User: A 64-residue minibinder covers one face of the DUF3293 domain-containing protein from Pseudoalteromonas. What does that face offer a binder? Here are the two starting sequences.
Target: MNDIDKNVKSDFIPTSLWHSYKDVYFYPFSPIAHYINGAIISLWNPHADILSRKENKLTEQKNITSLSRLNVPIHYLFGGNHDMSYRELSISVDISLQLAQKISIRFNQRAFYFLDNNRITLYNSDNLEQNCVLDTLFTSRINRMTLPIKNTAQI
Starting binder: NYLSEDEIKEAMGLRAEKLEEEGGEGEYDDEEIELPEDATPSEIAEAFVNGKIDLFDYIVYPSQ

Backbone model:
Amino acid sequence: MNDIDKNVKSDFIPTSLWHSYKDVYFYPFSPIAHYINGAIISLWNPHADILSRKENKLTEQKNITSLSRLNVPIHYLFGGNHDMSYRELSISVDISLQLAQKISIRFNQRAFYFLDNNRITLYNSDNLEQNCVLDTLFTSRINRMTLPIKNTAQI
Amino acid sequence: NYLSEDEIKEAMGLRAEKLEEEGGEGEYDDEEIELPEDATPSEIAEAFVNGKIDLFDYIVYPSQ
């Protein structure tokens, strides 16, 4: 029960954070068909730490540069809450689950999404056995509302 | 405002070049500026490269 107080449980995502990841919405910048298969991985806020706009710009570019040898198209989107008042720039890449895990770990992301024909599974990056098939499809989680001016995903 | 996938890729490439020239250090104000509603893709990309806007906060979701 008190495994949170021990280092051996560092790969576990607590229930409240996991629940937040399950309540995800998306704002794509490309046609929907580009997103329905493969991984969606955040570029921002490594270790789930909220960073400044400047820090996330540098982290974003570093992460994108690390994919320079990837031979698949990269498509951009926000992942965030329902009204996008919290939103993190993310990428969609149609790659294997194993490569998705490797990339999410490289980006220091605790979790990522994996899509199979519009169906979303949330994965713990450090322990694929912690996963959840989300209760709605990717296309049901797309919001086209005007983005709020302020983004609480950055300091 | 709208940028195509190719225009987004080009803007990201130009930012990468600028950050490489600066040795990976950013020396600019975190405060954003506002561009006119009729700003061209080139003007949007330039502002992004110079750190004056967040590109993806500024461009709109394409019409579906």
């Amino acid at each position: 029960m008190n495994d949170i107080d021990k280092n051996v449980k560092s790969d576990f995502i607590p229930t409240s954070l996991w629940h937040s990841y399950k309540d995800v919405y998306f704002y794509p910048f490309s046609p929907i068909a580009h997103y329905i298969n493969g991984a969606i991985i955040s570029l921002w806020n490594p270790h789930a730490d909220i960073l400044s706009r400047k820090e996330n710009k540098l982290t974003e570019q570093k992460n994108i540069t690390s994919l320079s040898r990837l031979n698949v198209p990269i498509h951009y989107l926000f992942g965030g809450n329902h009204d996008m008042s919290y939103r993190e720039l993310s990428i969609s890449v149609d790659i294997s689950l194993q490569l998705a895990q490797k990339i999410s770990i490289r980006f220091n992301q605790r979790a990522f999404y994996f899509l199979d024909n519009n169906r979303i599974t949330l994965y713990n990056s450090d322990n694929l056995e912690q996963n959840c098939v989300l209760d709605t499809l990717f296309t049901s989680r797309i919001n086209r509302m005007t983005l709020p001016i302020k983004n609480t995903a950055q300091i | 405002n709208y940028l195509s996938e190719d225009e987004i890729k080009e803007a990201m490439g130009l930012r990468a070049e600028k950050l490489e020239e600066e040795g990976g250090e950013g020396e600019y104000d975190d405060e954003e500026i506002e561009l006119p509603e009729d700003a061209t893709p080139s003007e949007i990309a330039e502002a992004f490269v110079n750190g004056k806007i967040d590109l993806f906060d500024y461009i709109v979701y394409p019409s579906q």

Model: It has two parts. One is greasy and rich in aromatic rings: the target's Phe29, Tyr76, Phe78 and Leu89. The other is a helix with charged and polar side chains, including the target's Arg53, Lys57, Glu60 and Gln61. In the starting model, the binder's helix 3 lays Phe56, Ile59 and Pro62 on the greasy part. Its helix 1 runs along the target helix, where binder Arg15 forms a salt bridge with Glu60, and binder Glu5 hydrogen-bonds to Ser30 and His75. Every structure here, and every gain, loss or tie in binding, is a computed estimate, not a measurement.

User: Estimate whether Ile53 to Asp plus Phe56 to Trp improves, impairs, or maintains binding.

Model: Likely impairs, by prediction, so the parent sequence stays. Binder Ile53, in a loop, only grazes the target's Arg53, while Phe56 packs against Phe29, Tyr76, Phe78 and Leu89. With both substitutions, the model finds no reliable placement for the binder. An acid near an arginine should be tolerable on charge alone, so the old contacts don't explain the result, and the pair can't show which change matters.

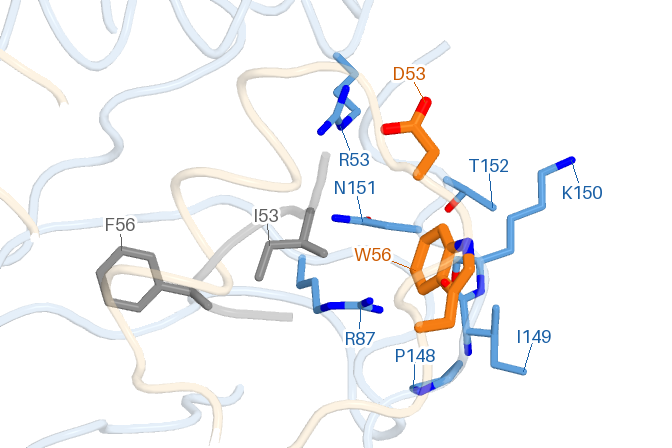
Close-up of Ile53 to Asp and Phe56 to Trp on the earlier design's pose, with old side chains gray, new ones orange and target residues, including Arg53 and Arg87, blue. Dashes in these pictures mark polar contacts in a single prediction; only those that persist from model to model count as bonds in the text.

User: What's the verdict on Pro62 to Met, at the end of helix 3?

Model: Unfavourable, with weaker predicted binding; the parent sequence is kept. Pro62 packs on the target's Phe29, and the Met62 variant has no dependable modelled pose. One possible reason is that a long, flexible side chain replaces a compact, rigid one that already fits against that ring.

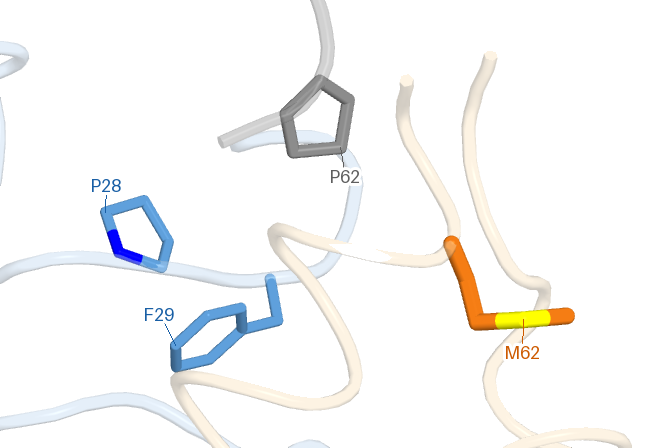
Close-up of Pro62 to Met on the earlier design's pose, with the target's Pro28 and Phe29.

User: Would it be possible for you to tell me how binding shifts, if at all, with Ile53 to Glu plus Asp54 to Tyr?

Model: It is predicted to shift downward, and neither substitution is carried forward. Ile53 has little contact to lose, but its neighbour Asp54 packs on the target's Arg53 and forms a salt bridge with it. Tyr is uncharged and can't keep that salt bridge, which may contribute. The new pose is too uncertain to say more, and the two changes aren't separated.

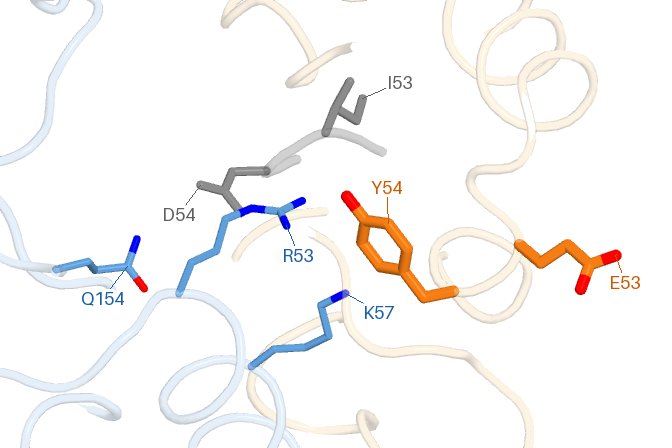
Close-up of Ile53 to Glu and Asp54 to Tyr on the earlier design's pose, with the target's Arg53, Lys57 and Gln154.

User: Determine whether the Asp29 to Ser variant retains, exceeds, or falls short of the binding of the parent sequence.

Model: It roughly retains it, by prediction, and the parent sequence stays as it is. Loop residue Asp29 has no lasting contact with the target, so there is little to lose. Ser29 gains a hydrogen bond to the target's Arg53, but through its backbone rather than its new side chain. Meanwhile Pro62 loses its packing on Phe29, which may offset that gain.

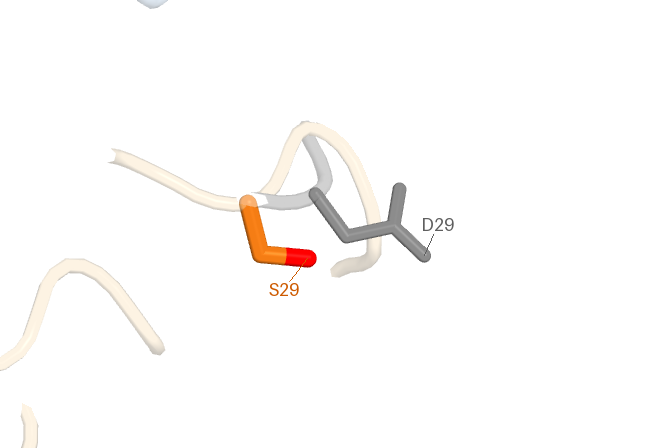
Close-up of Asp29 to Ser; no target residue is close enough to be drawn.

User: Can you tell me whether Met12 to Glu plus Ala16 to Tyr, both in helix 1, improves or worsens binding to the target?

Model: The prediction is that it worsens it, so Met12 and Ala16 remain. Met12 packs on the target's Glu60 and Tyr76, and Ala16 sits against Gln61. Glu12 would bring a negative charge towards Glu60, which is also negative, a plausible source of trouble. The far larger Tyr16 arrives at the same time, though, and no trustworthy pose emerges to tell them apart.

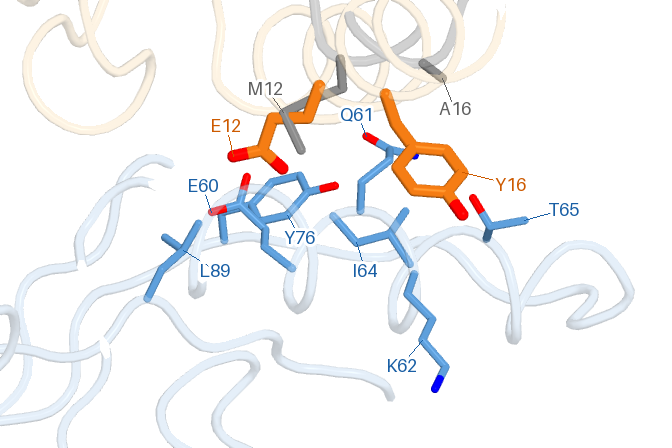
Close-up of Met12 to Glu and Ala16 to Tyr on the earlier design's pose, with target residues including Glu60, Gln61 and Tyr76.

User: Is Met12 to Trp, combined with Ile53 to Glu, a neutral change as far as binding goes?

Model: No, it's predicted to be detrimental, and the parent sequence is unchanged. Trp keeps position 12 greasy but is much bulkier than Met, so it may not fit between Glu60 and Tyr76. That is only a guess: the modelled interface is unreliable, and Glu53 could equally be responsible.

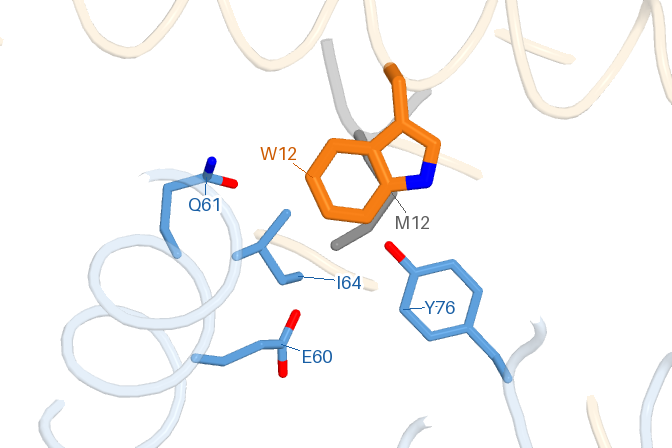
Close-up of Met12 to Trp on the earlier design's pose, with the target's Glu60, Gln61, Ile64 and Tyr76.

User: Estimate whether Ile8 to Glu plus Tyr28 to Arg improves, impairs, or maintains binding.

Model: Likely impairs, according to the model, and neither is adopted. Ile8, in helix 1, packs on the target's Tyr76, whereas Tyr28, in a loop, has no stable contact. Replacing a greasy side chain with a charged one probably suits that aromatic ring poorly. Still, Arg28 comes along with it, and the binder's placement is left unresolved.

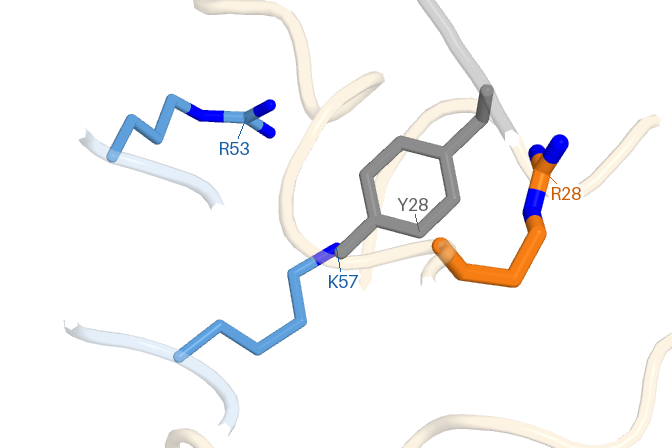
Close-up of Tyr28 to Arg on the earlier design's pose, with the target's Arg53 and Lys57.

User: What's the verdict on Gln64 to Leu, at the very end of the chain?

Model: Neutral. Predicted binding is about the same, and Gln64 stays. Gln64 only brushes the target's Arg144, and Leu64 only brushes Pro31, so one marginal contact replaces another. Elsewhere, binder Met12 gains packing on the target's Ile64, while Glu5 loses packing on Ser30 and Tyr61 loses a backbone hydrogen bond to Tyr27.

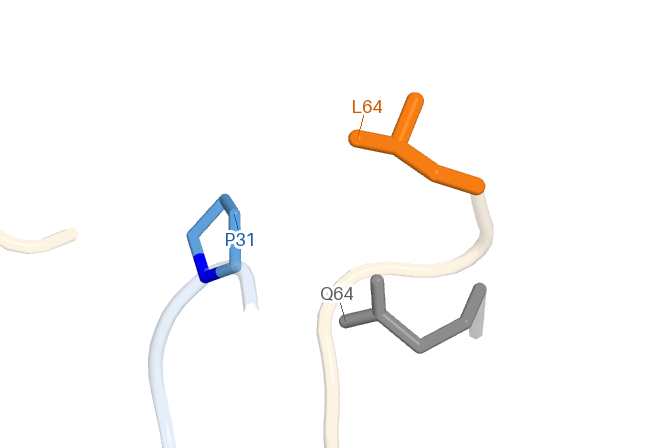
Close-up of Gln64 to Leu, with the old binder laid onto the new pose and the target's Pro31 drawn.

User: Would it be possible for you to tell me how binding shifts, if at all, with the Tyr28 to Ile variant?

Model: It isn't expected to shift noticeably, and the parent sequence keeps Tyr28. Neither side chain holds a steady contact with the target, which fits a tie: the substitution removes an aromatic ring that isn't doing clear work at the interface.

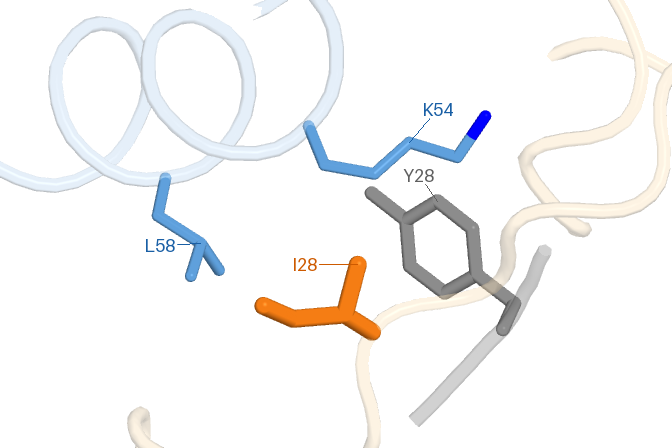
Close-up of Tyr28 to Ile, with the old binder laid onto the new pose and the target's Lys54 and Leu58.

User: Determine whether the Leu19 to Met variant retains, exceeds, or falls short of the parent sequence's binding.

Model: It exceeds it, by prediction, and Met19 joins the parent sequence. Leu19, in helix 1, packs on the target's Gln61. Met19 keeps that contact and adds Leu58, perhaps because its longer, flexible side chain reaches further along the greasy edge of the target helix. Binder Tyr61 also gains a hydrogen bond to Arg144. This is a single substitution, so the predicted gain belongs to it.

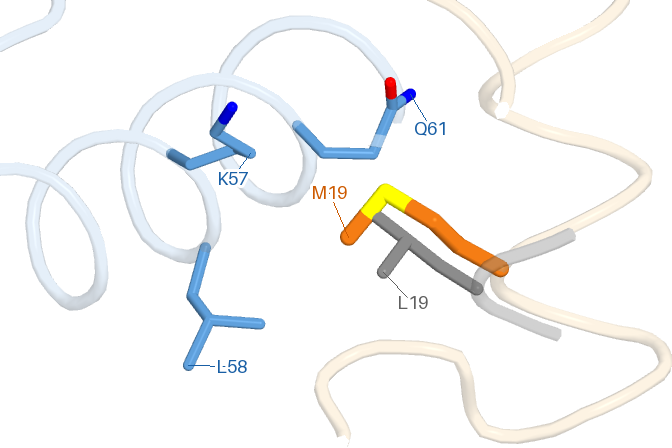
Close-up of Leu19 to Met, with the target's Lys57, Leu58 and Gln61.

User: Can you tell me whether Gly13 to Asp plus Asp30 to Glu improves or worsens binding to the target?

Model: It is predicted to improve it, and both substitutions are carried forward. The contacts don't explain why. Position 13, in helix 1, has no steady contact before or after, and loop position 30 merely skims the target's Arg53 as either acid. Tyr61 gains packing on Pro31 but loses Tyr27, Pro28 and its hydrogen bond to Arg144. Credit can't be divided between the two.

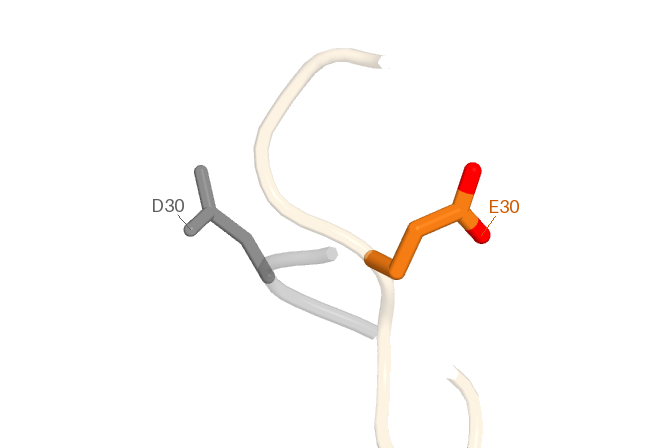
Close-up of Asp30 to Glu, with the old binder laid onto the new pose; no target residue is close enough to be drawn.

User: Is Phe56 to Trp, this time alone, a neutral change as far as binding goes?

Model: Yes, about neutral in the prediction, and Phe56 is retained. Trp56 packs on the same four target residues as Phe56: Phe29, Tyr76, Phe78 and Leu89. Both side chains are large, greasy and aromatic, which probably explains the tie. Around them, Met12 gains Ile64 and Tyr61 regains Tyr27 and Pro28, while contacts from Gly51 and Asp54 to Arg53, and from Tyr61 to Phe29, disappear.

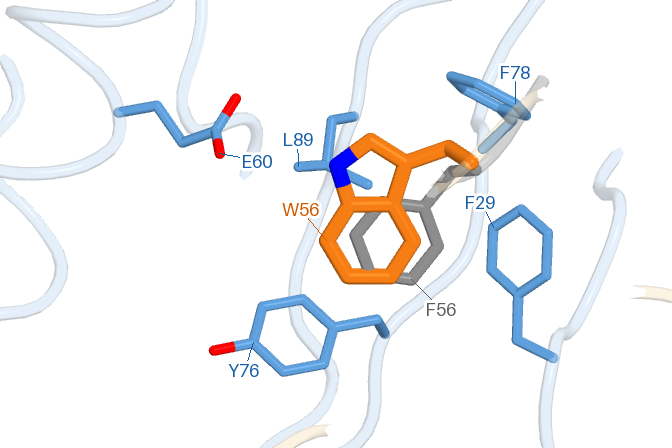
Close-up of Phe56 to Trp, with target residues including Phe29, Tyr76, Phe78 and Leu89.

User: Estimate whether Ser4 to Thr plus Ala45 to Lys improves, impairs, or maintains binding.

Model: Likely improves, so the parent sequence takes up both. Neither position, 4 in a loop or 45 in helix 2, steadily touches the target before or after. Instead the whole modelled pose moves. Binder Tyr2 now packs on Pro31, Glu5 on Pro73, and the backbone of Met12 hydrogen-bonds to Gln61. In exchange, Glu5 loses its hydrogen bond to Ser30, Met12 its packing on Tyr76, and Gly51 its backbone hydrogen bond to Arg53. How the substitutions cause this isn't clear.

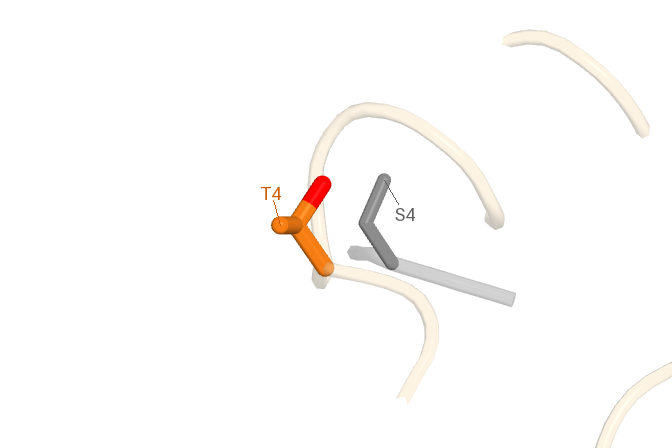
Close-up of Ser4 to Thr, with the old binder laid onto the new pose; no target residue is close enough to be drawn.

User: What's the verdict on Asp29 to Ser again, now with Asp57 to Ala in helix 3?

Model: Favourable: predicted binding improves, and both enter the parent sequence. In the starting model Asp57 forms a salt bridge with the target's Arg87, but in the current parent it has no steady contact, so Ala57 gives up nothing visible. The only listed change is a loss, Glu32's packing on Arg53, so the contacts leave the gain unexplained. Ser29 alone looks neutral earlier, but on a different parent, so that doesn't settle the credit.

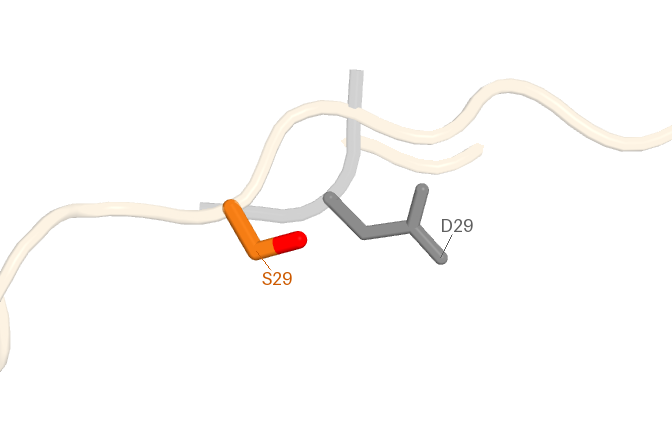
Close-up of Asp29 to Ser; no target residue is close enough to be drawn.

User: Would it be possible for you to tell me how binding shifts, if at all, with the Ile59 to Tyr variant?

Model: It is predicted to shift sharply downward, and Ile59 stays. Ile59, in helix 3, packs on the target's Phe29 and Tyr76; Tyr59 holds no steady contact, and the pose moves. Tyr2 loses Pro31, and Glu5 loses Pro73 and His75. New contacts from Glu5, Met12 and Phe56 don't make up for this. The larger, more polar Tyr probably can't take Ile's place with the surrounding residues as they are.

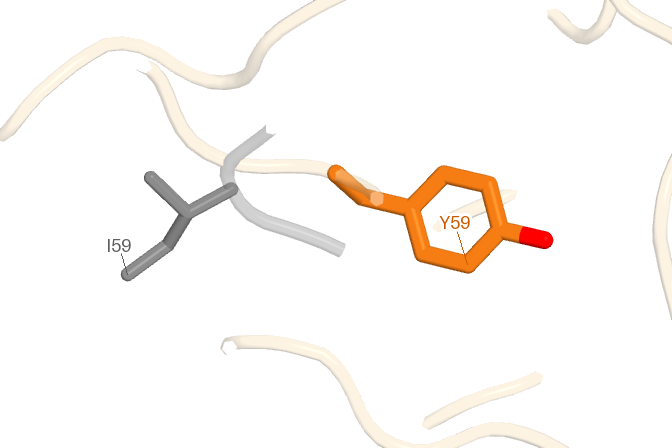
Close-up of Ile59 to Tyr, with the old binder laid onto the new pose; no target residue is close enough to be drawn.

User: Determine whether Ile59 to Tyr combined with Pro62 to Met retains, exceeds, or falls short of the parent sequence's binding.

Model: It exceeds it, by prediction, and both are carried forward. Here Tyr59 does pack on Phe29, though not on Tyr76. Position 62 touches nothing steadily in this parent, as Pro or as Met, so Met62 may help indirectly, perhaps because its flexibility lets Tyr59 settle. Glu30 also gains a backbone hydrogen bond to Arg53, while Tyr2 loses Pro31.

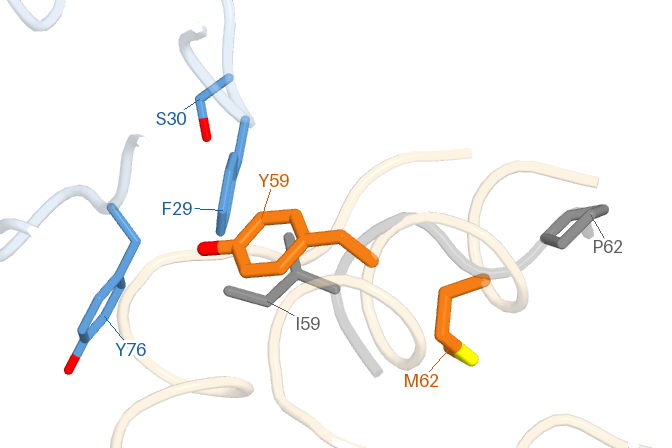
Close-up of Ile59 to Tyr and Pro62 to Met, with the target's Phe29, Ser30 and Tyr76.

User: Which design comes out best overall, and how far is it from the start?

Model: This last variant does, and its binding is predicted to be far better than the starting design's.
Final binder: NYLTEDEIKEAMDLRAEKMEEEGGEGEYSEEEIELPEDATPSEIKEAFVNGKIDLFAYYVYMSQ

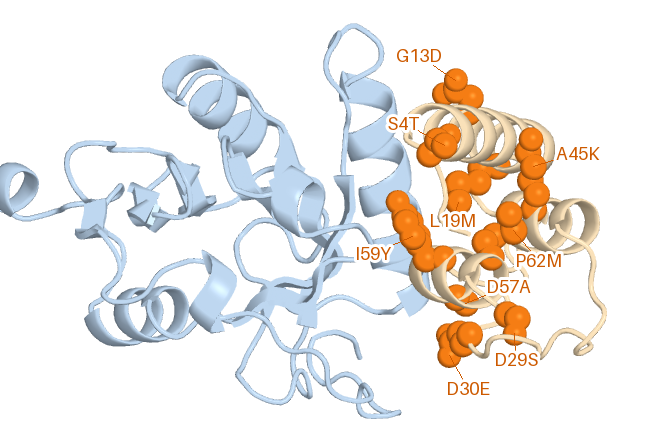
The whole final complex, with the target pale blue, the binder pale orange and the side chains that differ from the start shown as orange spheres.

User: So what does this target want from a binder?

Model: The predictions favor a greasy helix 3 against the aromatic patch. Position 56 wants a large aromatic: Phe and Trp score alike when swapped alone. Position 59 takes Ile, or Tyr if Met62 accompanies it; Tyr59 beside Pro62 is strongly disfavored. Met62 also does poorly alone in the starting design, so these two positions are best changed together.

Along helix 1, Met at 19 is the clearest single gain. Ile8, Met12 and small Ala16 look worth keeping: charge at 8 or 12, or bulk at 12 or 16, appears only in losing variants, though always with a second substitution. Arg15 pairs with the target's Glu60, and Glu5 hydrogen-bonds to His75; neither is ever varied, so their importance is inferred from contacts alone.

In the loop before helix 3, acids at 53 and loss of the acid at 54 are best avoided, with the same caution about paired changes. Positions 28 and 64 tolerate a greasy swap. Finally, the paired changes at 13 and 30, 4 and 45, and 29 and 57 are predicted to help without clear new side-chain contacts, so residues away from the interface deserve attention too.